A lone tyrosine sits among the helices of this site, with aliphatic side chains beside it and charged ones around the edges. It belongs to the target, a DUF892 family protein from Bradyrhizobium (possibly just one domain of it). The starting design was a 91-residue minibinder that met this surface with its second and third helices.

Target sequence: MSRSVELIVEGYVRLNDRDALEGILTHRQDLLRQLVAVTGVDPKQAIAQVSEEITIIEAGLATLVPE

Starting binder: DDIIERIISFIERILMREYKKILKNASPSPDTRRLLRRLFETFIEELRLFASAVRRLERAGEFSEELRRRVAEFPEAGIRDFKAYARILFN

Computed backbone of the complex, before any changes:
Amino acid sequence: MSRSVELIVEGYVRLNDRDALEGILTHRQDLLRQLVAVTGVDPKQAIAQVSEEITIIEAGLATLVPE
Amino acid sequence: DDIIERIISFIERILMREYKKILKNASPSPDTRRLLRRLFETFIEELRLFASAVRRLERAGEFSEELRRRVAEFPEAGIRDFKAYARILFN
């Protein structure tokens, strides 16, 4: 479980900061791409964890109020 | 003095120590070492993102008792999550 990501998203949702949440999402998507490309380790569980984190960030983005 | 900054500095020191222990104990290949460094840098950046959100909420007068409890929770959560990622990749 990624409690640290939950806490970060809660903070930026309360701030209603779409730009910050989109930046965090982009960073996680980039990390996912790096995990898919890695050799020498089995990234399957880490890919699943990052995917869950992306879902958390996307859920936070969906709660934001239009400016 | 800024208590949030003191907490951040403490967590950064602990994350660096854990990162160095993994490098020494696992002796990862060059590719795997690069991935571990990327993860470490990610968690450091997330720590700074959390601190920034907290400071902005404080300045906005929205620093409730519930948010104070979450601030107290973040250090352990961040360290635990970093260690879990490292365990997943190297086991």

Nobody measured binding here; every structure and outcome is a computed prediction. All mutations were in the binder, and each mutant was built on, and compared with, the best design so far.

## Mutant 1: Glu45Phe

Glu45, on helix 2, had no steady contact with the target. Replacing it with phenylalanine improved predicted binding. The ring lay against target Gly23 and His27, while binder Thr42 lost touch with that histidine. Glycine leaves a helix surface exposed, which probably suited a flat ring. The mutation was carried forward.

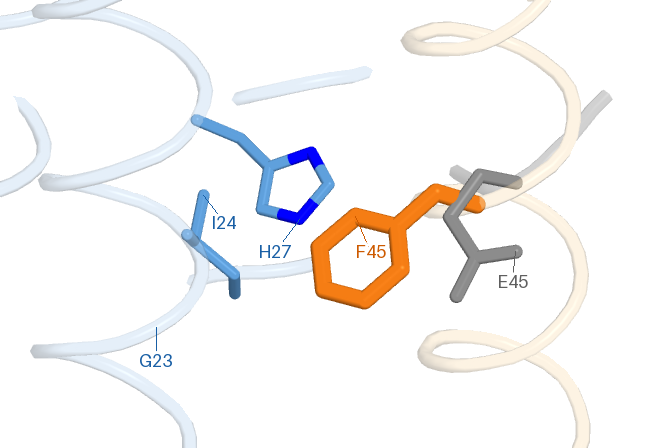
Glu45Phe with target Gly23, Ile24 and His27, the old side chain in gray, the new in orange and target residues in blue. The close-ups each come from a single predicted structure, whose polar contacts are dashed; some don't hold up in repeat predictions, and the text doesn't count them.

## Mutant 2: Arg38Met and Ala77His

Arg38 on helix 2 formed a salt bridge with target Asp30 and leaned on Gln34; Ala77 on helix 3 touched target Arg3 and Ser4. This mutant ranked far worse. Met38 reached target Leu31 and Gln34 without the salt bridge, and His77 kept only Arg3. Lost charge pairing or added bulk could have been responsible.

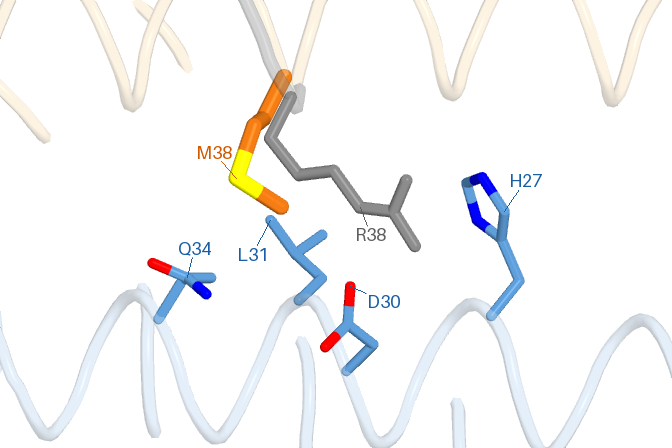
Arg38Met with target His27, Asp30, Leu31 and Gln34.

## Mutant 3: Ser52Asp

Ser52 on helix 2 only grazed target Tyr12. Predicted binding was weaker with aspartate. It hydrogen-bonded to the tyrosine, but the backbone bond from binder Ala53 to that residue disappeared. The swap may not have repaid the cost of stripping water from a carboxylate.

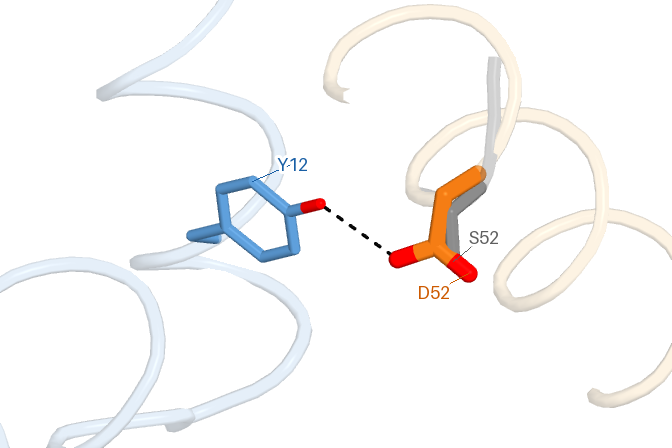
Ser52Asp beside target Tyr12.

## Mutant 4: Phe45Lys and Arg56Phe

Phe45 covered target Gly23 and His27, while Arg56, further along helix 2, touched target Leu15 and paired with Asp17. By the model, this mutant was far less likely to bind. It could not be placed reliably on the target, so there were no new contacts to interpret.

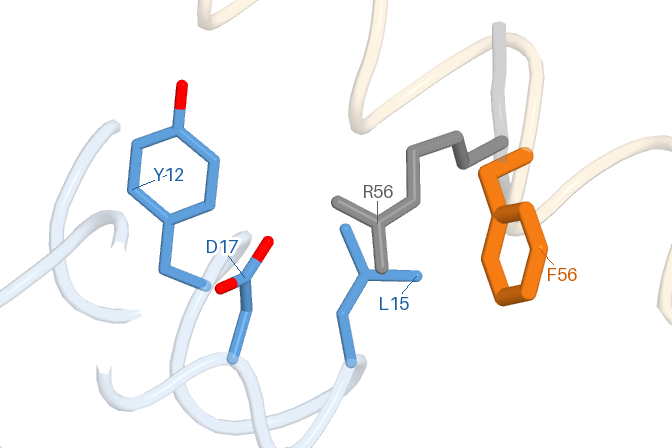
Arg56Phe with target Tyr12, Leu15 and Asp17.

## Mutant 5: Leu57Met and Gly78Ala

Leu57 on helix 2 rested on target Arg14 and Leu15, and Gly78 on helix 3 brushed target Ser4. The pair ranked better, and both were kept. Met57 added target Gly11 to the existing contacts, whereas Ala78 remained marginal. Longer reach may have helped, as may alanine's preference for helices; neither mutation was tested alone.

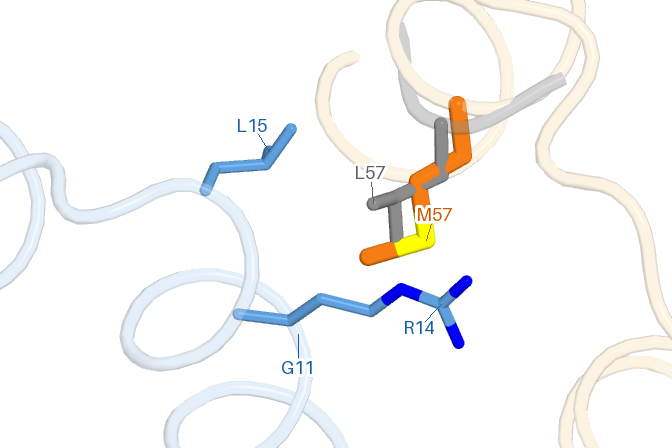
Leu57Met with target Gly11, Arg14 and Leu15.

## Mutant 6: Arg56Lys and Met57Leu

Arg56 engaged target Leu15 and Asp17, and Met57 spanned target Gly11, Arg14 and Leu15. Predicted binding was essentially unchanged, so neither mutation was adopted. Lysine preserved the salt bridge, while leucine gave up Gly11, casting doubt on that contact as the source of the previous gain.

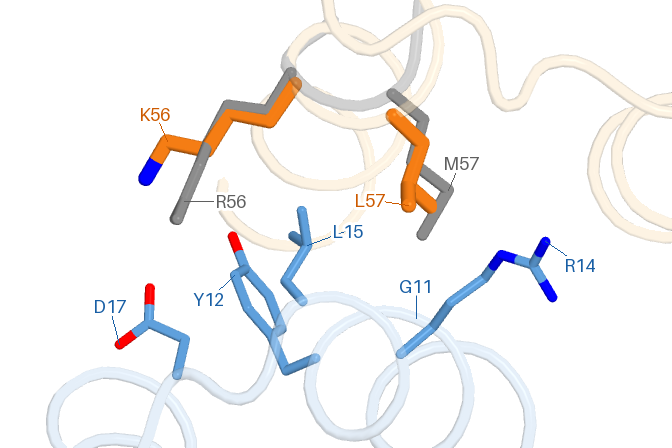
Met57Leu and Arg56Lys with target Gly11, Tyr12, Arg14, Leu15 and Asp17.

## Mutant 7: Thr42Ser and Leu49Ala

In the middle of helix 2, Thr42 sat against target Arg28, and Leu49 against target Tyr12 and Ile24. Predicted binding was sharply reduced. Ser42 hydrogen-bonded to Arg28, Ala49 kept Tyr12 but lost Ile24, and the binder's hydrogen bonds to target Thr39 vanished. Either truncation might have changed how the helix was seated.

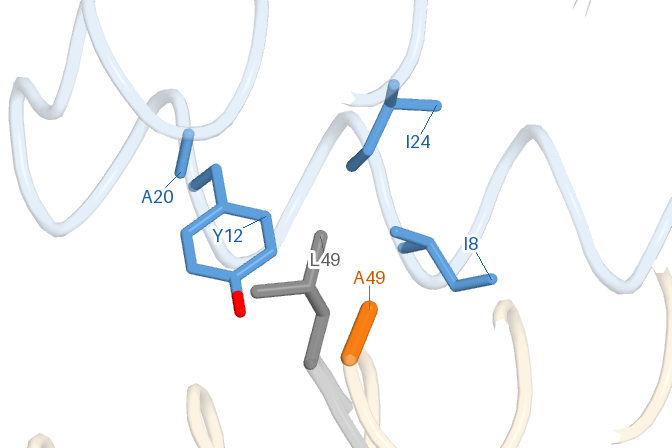
Leu49Ala with target Ile8, Tyr12, Ala20 and Ile24.

## Mutant 8: Arg38Leu

Arg38 lay along target Gln34 and paired with Asp30. Leucine was inferior by the score. Like methionine earlier, it touched target Leu31 and Gln34 but offered Asp30 nothing, and the bonds to target Thr39 were lost. Hydrophobic contact apparently could not replace the salt bridge.

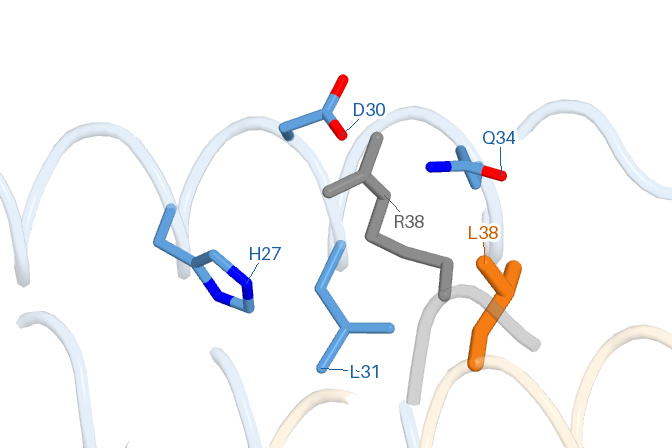
Arg38Leu with target His27, Asp30, Leu31 and Gln34.

## Mutant 9: Arg70Leu

Arg70 on helix 3 contacted target Leu7 and formed a salt bridge with Glu10. The mutant ranked worse. Leucine retained only Leu7, and although binder Phe63 and Glu66 picked up contacts nearby, the distant bonds to target Thr39 went. The missing charge pair was the simplest explanation.

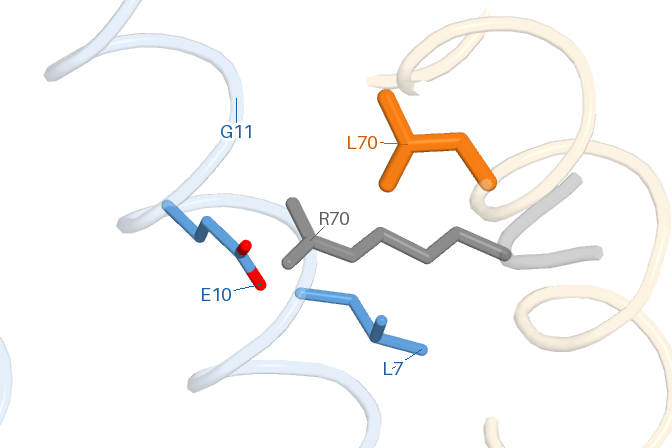
Arg70Leu with target Leu7, Glu10 and Gly11.

## Mutant 10: Leu49Ala and Asp81Glu

Leu49 touched target Tyr12 and Ile24; Asp81 on helix 3 touched target Met1 and hydrogen-bonded to Arg3 and Ser4. The ranking hardly moved, and the pair was not kept. Ala49 held its backbone bond to Tyr12 and touched Ile24, while Glu81 maintained the hydrogen bonding and added target Ser2. Unless glutamate masked a loss, alanine was tolerable at 49, pointing suspicion at Thr42Ser in mutant 7.

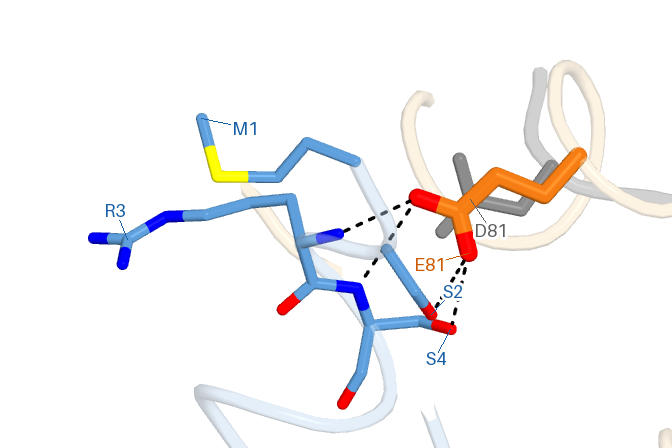
Asp81Glu with target Met1, Ser2, Arg3 and Ser4.

## Mutant 11: Glu62Ala

Glu62 sat in a loop with no lasting target partner. Alanine left predicted binding about the same and was not adopted. It just skimmed target Arg14, suggesting a position too peripheral to matter much.

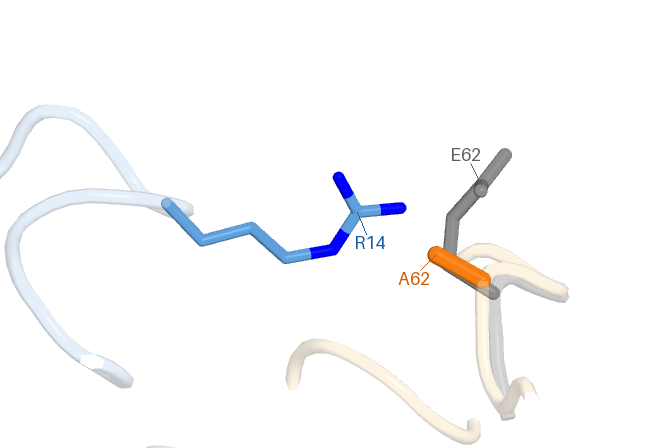
Glu62Ala near target Arg14.

## Mutant 12: Ala53Phe

Ala53 on helix 2 met target Tyr12 through both packing and a backbone hydrogen bond. Phenylalanine ranked about level, so alanine stayed. The ring added target Gly11 and Leu15, but binder Glu46, Phe50 and Met57 lost touch with target Ile8, Leu7 and Gly11, respectively. Gains and losses plausibly cancelled.

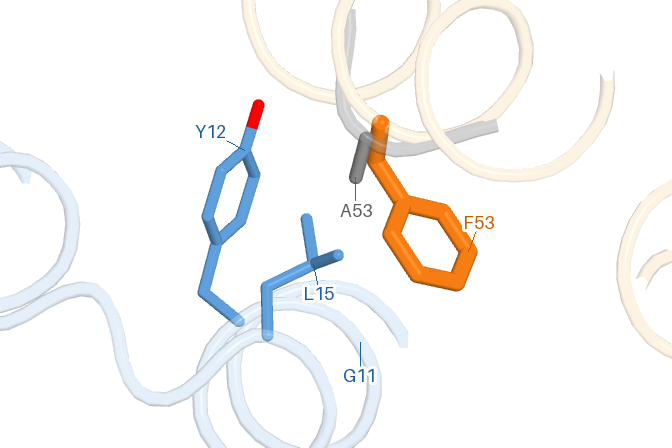
Ala53Phe with target Gly11, Tyr12 and Leu15.

## Mutant 13: Asp31Glu

Asp31, near the start of helix 2, hydrogen-bonded to target Thr39. Predicted binding was much weaker with glutamate. It rested on target Val38 instead, and binder Thr32 also lost its bond to the Thr39 backbone. With the charge unchanged, the extra length probably spoiled the fit against this target loop.

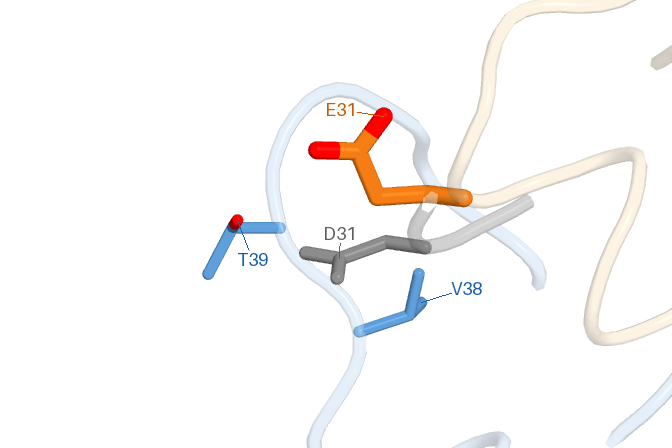
Asp31Glu with target Val38 and Thr39.

## Mutant 14: Arg56Lys and Ala84Arg

Arg56 contacted target Leu15 and Asp17, and Ala84 on helix 3 touched target Met1. By the model, the mutant was about as likely to bind, and it was set aside. Lysine again preserved the salt bridge, while Arg84 exchanged Met1 for a hydrogen bond to target Gln49, seemingly an even trade.

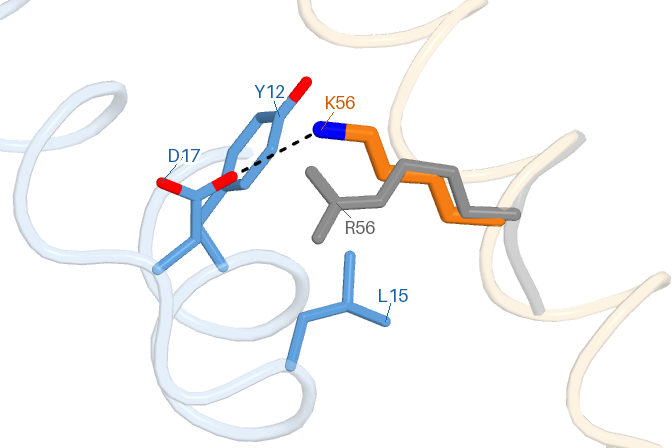
Arg56Lys with target Tyr12, Leu15 and Asp17.

## Mutant 15: Thr42Ser and Arg56Lys

Thr42 pressed against target Arg28, and Arg56 against target Leu15 and Asp17. This combination was far inferior by the score. Lys56 kept its partners, but Ser42 scarcely reached the target, and the bonds to target Thr39 disappeared. Since lysine had been tolerated twice, losing threonine's methyl group was the likelier cause, though Thr42Ser was never tested alone.

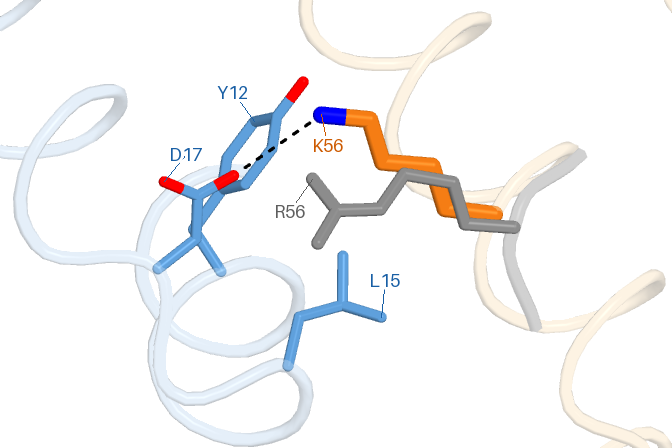
Arg56Lys beside target Tyr12, Leu15 and Asp17.

## Mutant 16: Arg56Phe

Arg56 lay across target Leu15 with its charged tip at Asp17. On its own, phenylalanine reduced predicted binding. It kept Leu15 but lost the salt bridge, which, together with the lysine results, suggested that positive charge mattered here. The larger drop in mutant 4 implied that Phe45Lys had done additional harm.

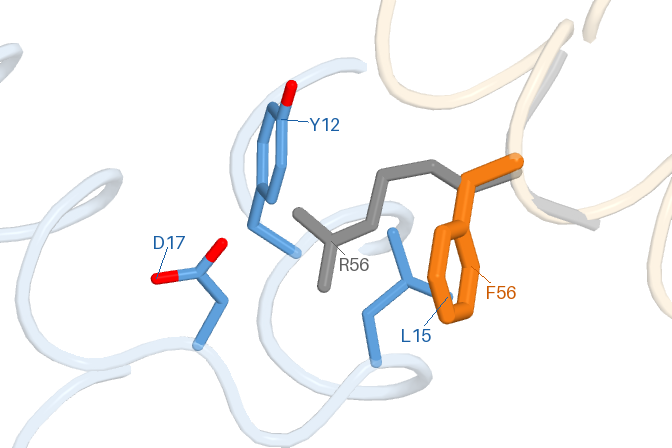
Arg56Phe beside target Tyr12, Leu15 and Asp17.

## Mutant 17: Glu46Trp and Ala53Ser

Glu46 on helix 2 touched target Ile8 and Ile24 and paired with Arg28; Ala53 sat on target Tyr12. The mutant ranked much worse. Tryptophan added target Val5 but forfeited the salt bridge, and Ser53 lacked the backbone bond to Tyr12. Either loss could have contributed.

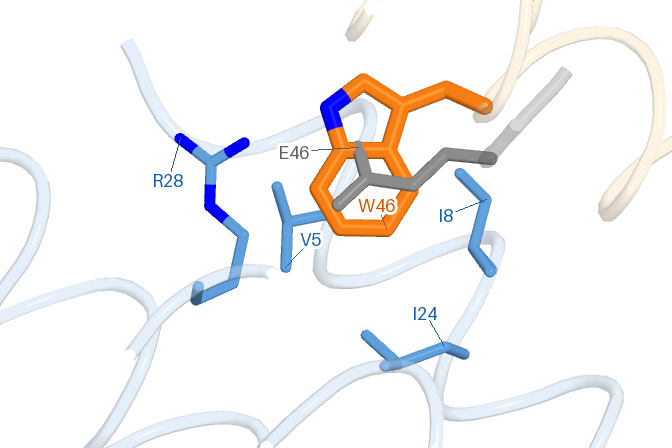
Glu46Trp with target Val5, Ile8, Ile24 and Arg28.

## Mutant 18: Phe90Asp

Phe90, at the end of helix 3, lay against target Val41. Aspartate greatly weakened predicted binding. It found no stable partner, and contacts along helix 2 were lost too. The ring may have both covered the valine and braced the binder's own helices, jobs poorly suited to a small charged group.

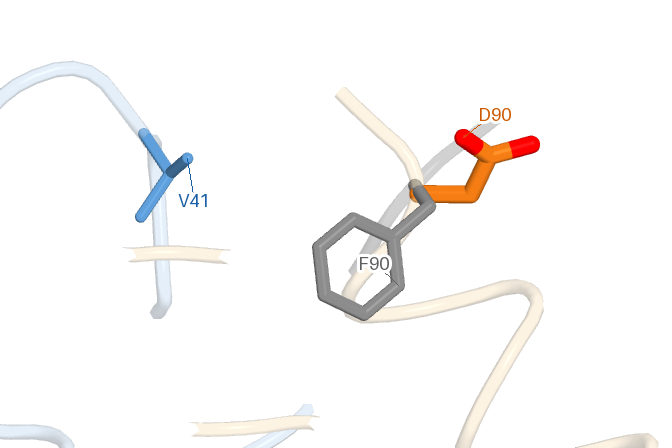
Phe90Asp near target Val41.

## What this target wants

The best design overall was mutant 5, carrying Glu45Phe, Leu57Met and Gly78Ala. It ranked far better than the start, and its interface was predicted with confidence.

Final binder: DDIIERIISFIERILMREYKKILKNASPSPDTRRLLRRLFETFIFELRLFASAVRRMERAGEFSEELRRRVAEFPEAAIRDFKAYARILFN

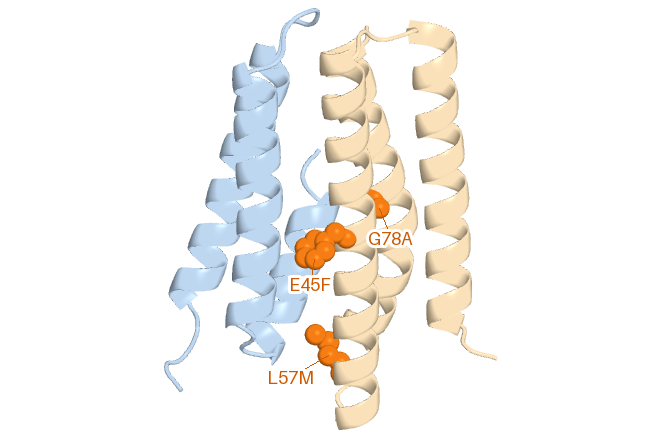
The final complex, with the target pale blue, the binder pale orange and the side chains of Glu45Phe, Leu57Met and Gly78Ala as orange spheres.

The predictions favor a hydrophobic center bordered by matched charges. On the binder, that means an aromatic ring at 45 over target Gly23, Ile24 and His27, and a hydrophobic side chain at 90 against target Val41. Positive residues at 38, 56 and 70 complement target Asp30, Asp17 and Glu10, with lysine apparently sufficient at 56. Aspartate is preferred at 31 for target Thr39. Evidence from paired mutations also supports threonine at 42 and glutamate at 46, both facing target Arg28.

Binder Phe50 and Phe74 cover target Leu7 and Ile8, and binder Tyr85 bonds to target Glu53, but none was mutated, so their importance is inferred from structure alone. The predictions argue against trading salt bridges for hydrophobic contact, lengthening Asp31, or placing aspartate at 52 or 90. A new contact is worth checking for what it displaces, since several mutants gained one locally while losing others elsewhere.